How can a binder grip a surface where tyrosine rings lie among charged side chains? Rings invite nonpolar packing, while charges need water or a polar partner. This is the problem posed by a patch of helices and loops on a bacterial HNH endonuclease family protein, approached here with a nanobody. Nothing below is measured: every structure and outcome is computed.

Target: MILLHSYLYAGGDQNELFDNDIEIEHIFPKKWQDTNYDGWLYADAESYLERLGNKIPFEKKLNIQAGNGYFGVKKVKYSDSSVYEVKCLGNYYKNDWIKDDIEKREESMIDRLISFFKENL

Starting nanobody: QVQLQESGGGLVQAGGSLRLSCAASGRTSSIATMGWFRQAPGKEREFVAAINRSGGSAYDADSVKGRFAISRDNAKNTVYLQMNSLKPEDTAVYYCAADNNIYLTISPEFYAYWGQGTQVTVSS

Predicted starting complex, target first:
């Protein structure tokens, strides 16, 4: 689902998803407690970290350079990505990535995937 | 492909209002973001506002915040820019832009589709 979405997002031509050492990036980080994300409860993290809206394919090399902290800092490395969706995320107008952003992205992802399956089934 | 057609531009006195419309046609099912940019003579194209399909997420440039409001009608594939309290410095050609990008971006390079523009002139 995650790779398929990023492939479709790029217009169905994103060889970088297949040719690079790609891993799944958690946009709101798995180590959120180390970064002192204010207002998050443990139950919130359990509910949101693994949601479709929080996961994106990202080059392993750049992911290491981006680190595992605050979204506003990681955005700089997202802009360097050859994965088109990640590059677009690096140009997101906000410097925060919170519950509302995860929910909105997830809705948009589901809509795109449903539309694809309806056209191809 | 996608075609964008702006309307609603014109001449208006300072303090007045205009409403711009941008209708999308063609293969519009993949469009996730629509927005407005403007360009005054001798200046670079400047972000004005953008809105996405899924949640009514909208973002306005600081220079127009509180005065302009972007809205959309998904059934008509149309976005609107309500411009109130217009100032002479709002004078520009206003361009509609669209992309399959779900992230509201302020950089014109991330918008695949553009209209021809509509002139807005605000007189003092």
């Amino acid at each position: 689902m995650i790779l398929l979405h990023s492939y479709l997002y790029a217009g169905g031509d994103q060889n970088e998803l297949f040719d690079n050492d790609i891993e799944i990036e958690h946009i709101f980080p798995k180590k959120w407690q180390d970064t002192n994300y204010d207002g998050w409860l443990y139950a919130d993290a359990e509910s949101y970290l693994e949601r479709l809206g929080n996961k994106i394919p990202f080059e392993k090399k750049l992911n290491i350079q981006a680190g595992n902290g605050y979204f506003g800092v990681k955005k700089v490395k997202y802009s360097d990505s050859s994965v088109y969706e990640v590059k677009c995320l690096g140009n997101y107008y906000k410097n925060d990535w919170i519950k509302d952003d995860i929910e909105k992205r997830e809705e948009s992802m589901i809509d795109r995937l449903i539309s694809f399956f309806k056209e191809n089934l | 492909q996608v075609q964008l057609q702006e309307s609603g531009g014109g001449l208006v006195q300072a303090g007045g209002s205009l409403r711009l419309s941008c209708a999308a046609s063609g293969r519009t099912s993949s469009i996730a973001t629509m927005g407005w940019f403007r360009q005054a003579p001798g200046k670079e194209r400047e972000f004005v506002a953008a809105i996405n399909r899924s949640g009514g997420s909208a973002y306005d440039a600081d220079s127009v915040k509180g005065r302009f409001a972007i809205s959309r009608d998904n059934a008509k594939n149309t976005v609107y820019l309500q411009m109130n309290s217009l100032k002479p410095e709002d004078t520009a050609v206003y361009y509609c832009a669209a992309d399959n990008n779900i992230y509201l971006t302020i950089s014109p390079e991330f918008y695949a589709y553009w209209g021809q523009g509509t002139q807005v002139t605000v007189s003092s």

Numbering runs sequentially along each chain rather than by an antibody scheme. Every mutation is made in the nanobody, on the best design so far, called the current lead.

What follows from changing serine 107 to threonine, where the CDR3 loop grazes target Asn91?

Prediction: The calculation has no real preference, and the starting design stays. Threonine's extra methyl group leaves the contact just as faint.

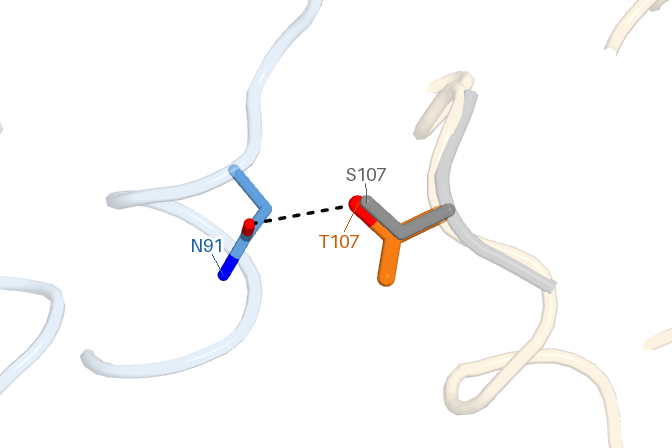
Serine 107 to threonine beside Asn91, with the old side chain gray, the new one orange and target residues blue. Dashes in these pictures mark polar contacts in a single prediction; the text counts only contacts that most of the models share.

Binder Leu104 rests against target Tyr93, and their backbones share a hydrogen bond. How does leucine 104 to isoleucine fare?

Prediction: It is far more likely to bind, by the model, and becomes the current lead. Both contacts persist. Binder Thr105 gains a hydrogen bond to the target's Asn91 backbone, while binder Ile102 loses its packing against target Tyr9. Branching nearer the backbone may steady the loop.

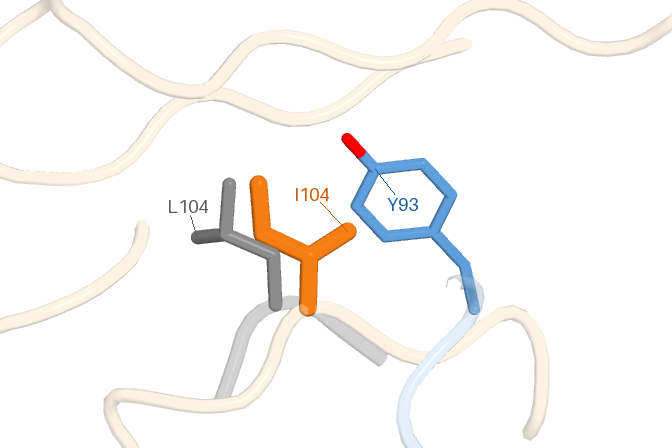
Leucine 104 to isoleucine, with target Tyr93.

What about asparagine 101 to glycine, when the asparagine hydrogen-bonds to target Tyr9 and lies against Tyr9 and Cys88?

Prediction: Binding is about as likely as before, and the current lead stands. Glycine only brushes target Tyr9 and Arg112, suggesting that the asparagine's contacts bring little net benefit.

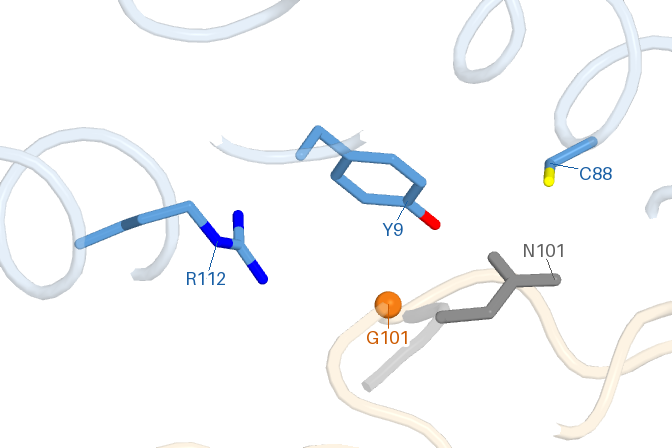
Asparagine 101 to glycine, with target Tyr9, Cys88 and Arg112.

Binder Ile102 meets target Tyr9, Arg105 and Ser108, and binder Phe110 covers target Lys87, Cys88 and Asn91. Binder Tyr103 nestles among target Tyr9, Cys88, Leu89, Tyr92 and Trp97, hydrogen-bonding to Glu85 and Arg105. What comes of isoleucine 102 to tryptophan, tyrosine 103 to tryptophan and phenylalanine 110 to threonine?

Prediction: The calculation strongly disfavors the trio and finds no reliable placement. The tryptophans may crowd the site, but no single mutation can be blamed.

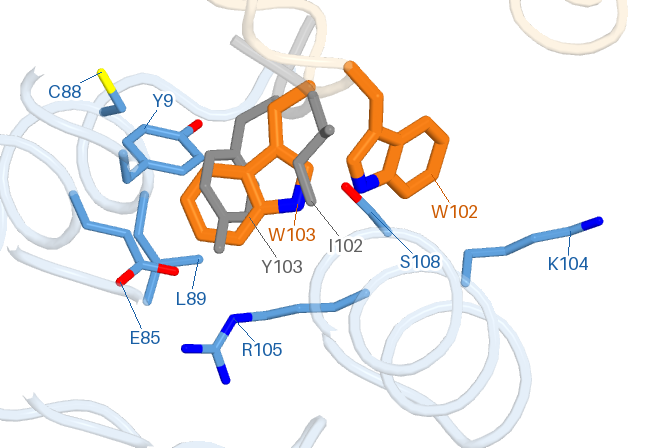
Tyrosine 103 and isoleucine 102 to tryptophan, near target Tyr9, Glu85, Arg105 and Ser108.

In the binder, Ser29 of CDR1 has no lasting contact, and Ser57 of CDR2 skims target Lys104. How do serine 29 to phenylalanine and serine 57 to threonine do together?

Prediction: By the model, the pair is far less likely to bind. Its position on the target is uncertain, and the sparse original contacts do not explain why.

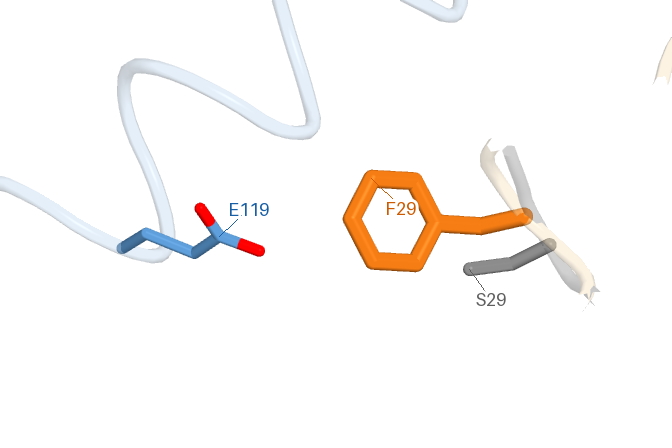
Serine 29 to phenylalanine near target Glu119, with the variant overlaid on the earlier pose.

What if serine 29 to phenylalanine comes with glycine 55 to threonine in CDR2 and asparagine 101 to glycine? Of the old residues, only the asparagine steadily touches the target, at Tyr9 and Cys88.

Prediction: This set is favored by the calculation and becomes the current lead. Phe29 reaches target Glu119, Thr55 meets target Lys104 and Glu107, and Gly101 again makes only light contact. Binder Asn52 and Ser54 gain hydrogen bonds to target Ser108 and Asp111, respectively. The wider footprint probably helps, and the tolerance of Phe29 casts suspicion on Thr57 in the previous trial.

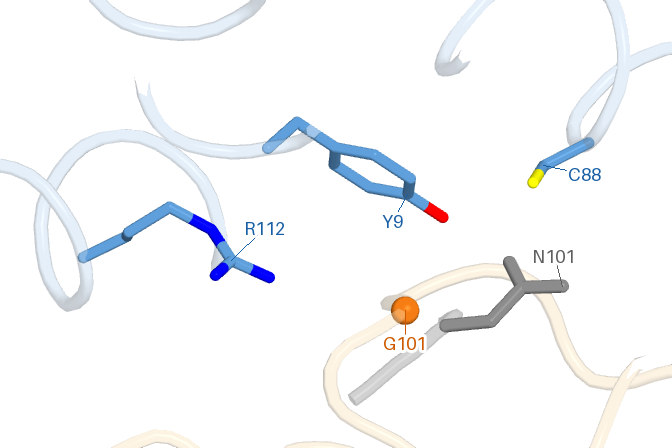
Asparagine 101 to glycine, among target Tyr9, Cys88 and Arg112.

Binder Ile102 and Tyr103 both touch target Tyr9 and Arg105, while Phe110 lies on target Cys88 and Asn91. What happens with isoleucine 102 to valine, tyrosine 103 to arginine and phenylalanine 110 to leucine?

Prediction: Binding is much less likely, by the model, and the nanobody sits differently. Val102 has no steady partner, Arg103 forms a salt bridge with target Glu119, and Leu110 meets target Arg112. Arginine may be unwelcome beside target Arg105, though this trial does not isolate it.

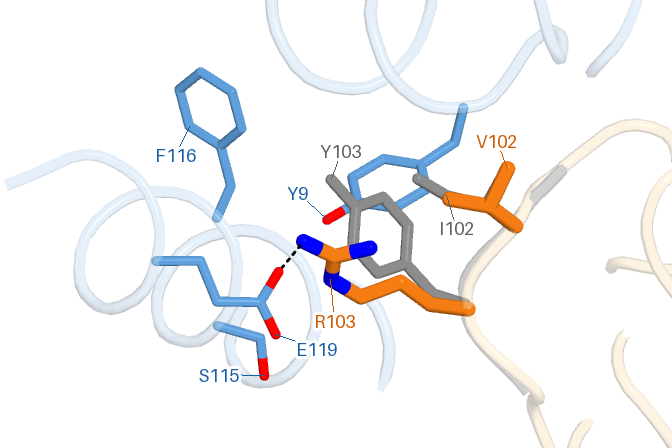
Tyrosine 103 to arginine and isoleucine 102 to valine, with target Tyr9, Ser115, Phe116 and Glu119 and the earlier binder overlaid on the variant's pose.

How do serine 30 to arginine in CDR1 and serine 107 to asparagine fare, given that these serines graze target Arg112 and Asn91, respectively?

Prediction: The calculation favors them, and both join the current lead. Arg30 finds no lasting contact, and Asn107 still only grazes its neighbor. Binder Asn100 gains a hydrogen bond to the target's Tyr9 backbone, so the benefit may be indirect.

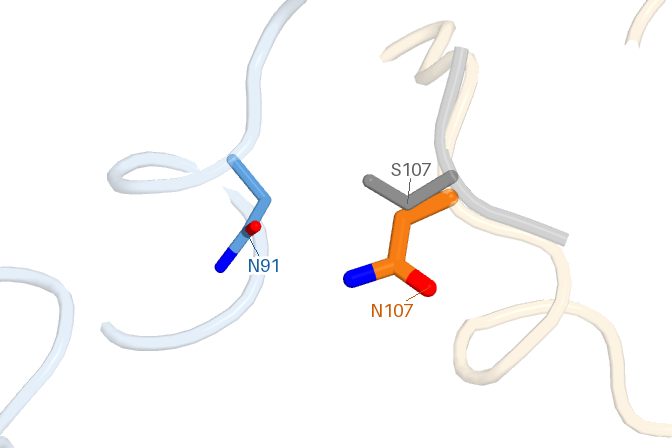
Serine 107 to asparagine, with target Asn91.

In CDR2, binder Tyr59 leans on target Tyr93. What does tyrosine 59 to aspartate do?

Prediction: It is strongly disfavored by the calculation. Aspartate still touches Tyr93, and binder Ser57 settles against target Lys104, but binder Ser54 loses packing with target Asp111. A small, charged group is probably a poor substitute for ring against ring.

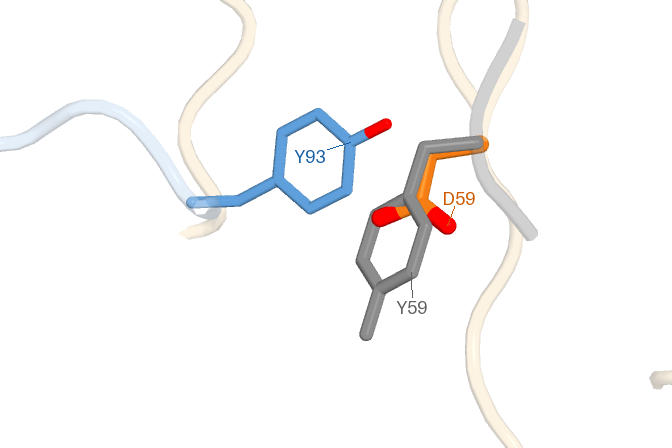
Tyrosine 59 to aspartate, with target Tyr93.

What of phenylalanine 29 to serine, isoleucine 104 to alanine and phenylalanine 110 to glutamine? The old residues cover target Glu119, Tyr93 and the patch around Cys88, respectively.

Prediction: The model makes binding far less likely and settles on no clear arrangement. Losing nonpolar surface in several places at once is a plausible cause.

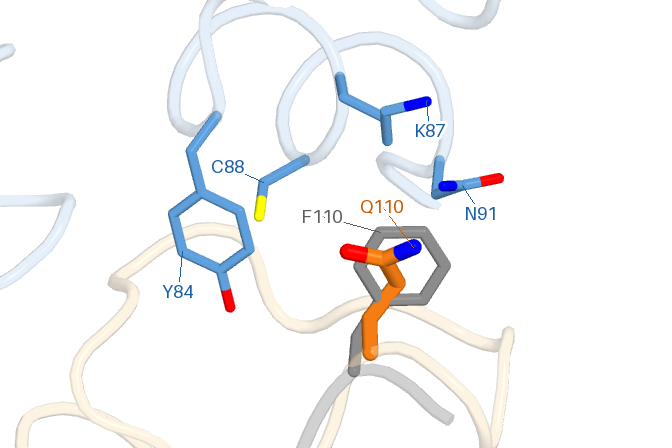
Phenylalanine 110 to glutamine, with target Tyr84, Lys87, Cys88 and Asn91.

The binder's rings at 29, 103 and 110 meet target Glu119, the Glu85 and Arg105 pocket, and the Cys88 patch. What results from phenylalanine 29 to methionine, tyrosine 103 to aspartate and phenylalanine 110 to tyrosine?

Prediction: The calculation heavily disfavors this variant and cannot place it reliably. Aspartate may be repelled by target Glu85, although the other mutations could contribute.

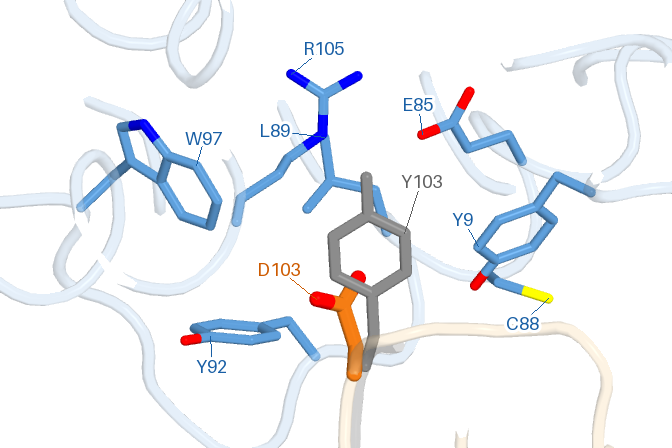
Tyrosine 103 to aspartate, near target Tyr9, Glu85, Tyr92 and Arg105.

How does isoleucine 104 to aspartate fare alone, at the residue that lies against target Tyr93 and bonds to its backbone?

Prediction: It is far less likely to bind, by the model. Aspartate keeps the backbone bond, touches target Tyr92 and forms a salt bridge with target Lys104. However, the Tyr93 packing disappears, as do the hydrogen bonds from binder Asn52 and Ser54. The charge pair apparently cannot repay those losses.

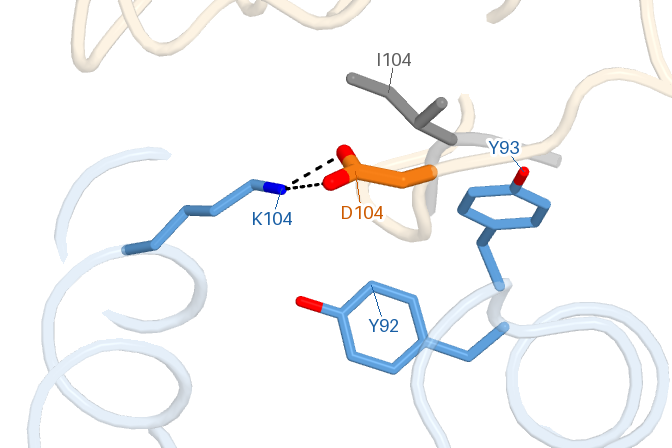
Isoleucine 104 to aspartate, with target Tyr92, Tyr93 and Lys104.

What about serine 57 to valine, isoleucine 104 to tyrosine and phenylalanine 110 to threonine? The serine skims target Lys104, while the others rest on target Tyr93 and the Cys88 patch.

Prediction: The combination is strongly disfavored by the calculation, with no dependable structure. Tyrosine may be too bulky here and threonine too small, but the effects cannot be separated.

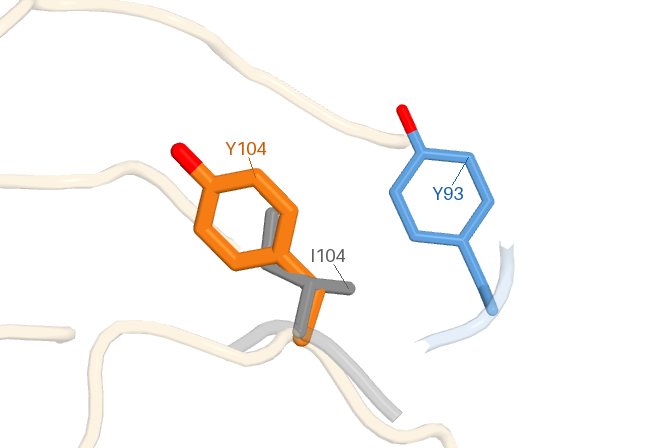
Isoleucine 104 to tyrosine, with target Tyr93.

Binder Tyr59 touches target Tyr93, Gly101 brushes target Tyr9 and Arg112, and Tyr103 fills its pocket. What follows from tyrosine 59 to aspartate, glycine 101 to serine and tyrosine 103 to valine?

Prediction: By the model, binding is much less likely. Binder Ser101 and Thr28 gain hydrogen bonds to target Tyr9 and Glu119, respectively. Val103 touches target Cys88, Leu89 and Tyr92 but lacks the bonds to Glu85 and Arg105. That loss may matter, though Asp59 is already costly alone.

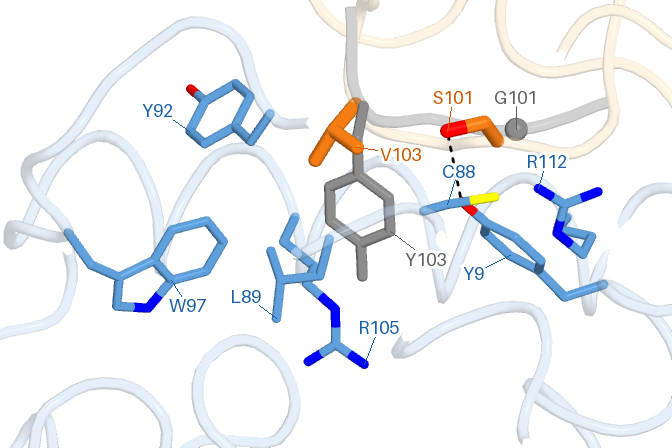
Tyrosine 103 to valine and glycine 101 to serine, near target Tyr9, Cys88, Leu89 and Tyr92.

What does glycine 101 to tyrosine do, where glycine lightly touches target Tyr9 and Arg112?

Prediction: The calculation disfavors it. The ring contacts target Tyr9, Ala10, Tyr84, Glu85 and Cys88, with a hydrogen bond to the Ala10 backbone, yet binder Ile102 loses its packing against Tyr9. The added bulk may disturb the loop's fit.

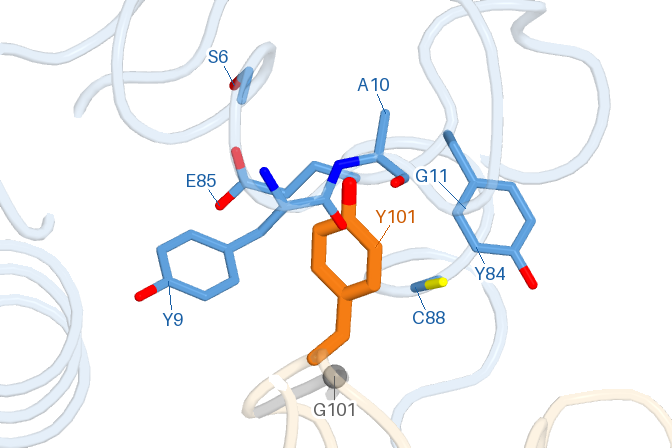
Glycine 101 to tyrosine, near target Tyr9, Ala10, Tyr84, Glu85 and Cys88.

How does phenylalanine 110 to isoleucine fare, where the ring spans target Lys87, Cys88 and Asn91?

Prediction: It is less likely to bind, by the model. Isoleucine reaches only Asn91, to which binder Asn107 now hydrogen-bonds. The broader ring probably covers this patch better.

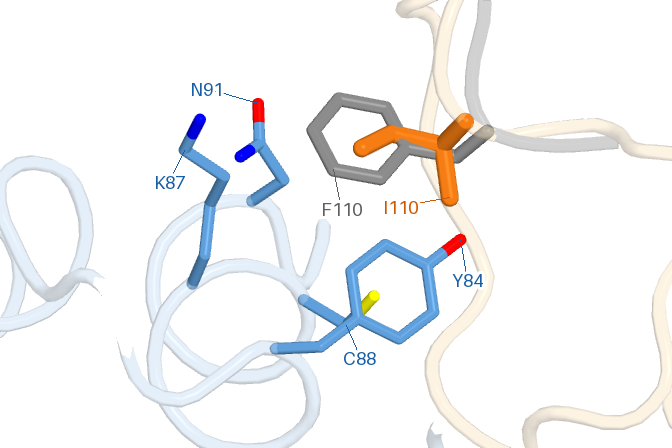
Phenylalanine 110 to isoleucine, with target Tyr84, Lys87, Cys88 and Asn91.

The best design carries serine 29 to phenylalanine, serine 30 to arginine, glycine 55 to threonine, asparagine 101 to glycine, leucine 104 to isoleucine and serine 107 to asparagine. The calculation strongly favors it over the start, with moderate confidence in its interface.

Final nanobody: QVQLQESGGGLVQAGGSLRLSCAASGRTFRIATMGWFRQAPGKEREFVAAINRSTGSAYDADSVKGRFAISRDNAKNTVYLQMNSLKPEDTAVYYCAADNGIYITINPEFYAYWGQGTQVTVSS

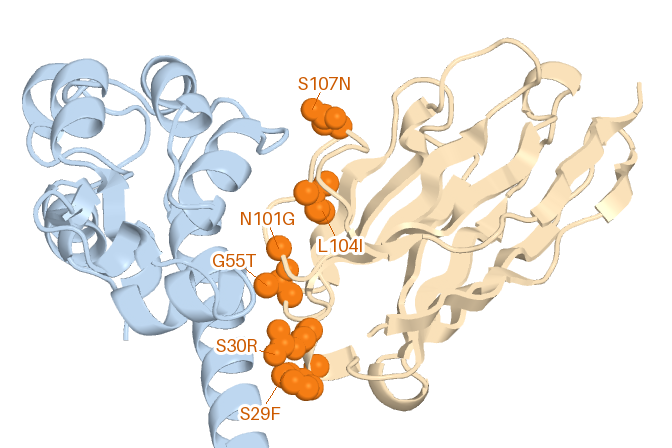
The final complex, with the target pale blue, the binder pale orange and side chains that differ from the start as orange spheres.

For this target, the predictions favor a binder with an aromatic and nonpolar core: Ile104 and Tyr59 against target Tyr93, and Phe110 across target Lys87, Cys88 and Asn91. Binder Tyr103 appears central, combining ring packing with hydrogen bonds to target Glu85 and Arg105, although it is never mutated alone. Around this core they favor, as a group, Phe29 and Thr55 with a small residue at 101, accompanied by hydrogen bonds from binder Asn52 and Ser54. Arg30 and Asn107 are favored as a pair, for unclear reasons. The predictions argue against aspartate at 59 or 104, a large ring at 101, and giving up the ring at 110, even when the replacement brings new contacts.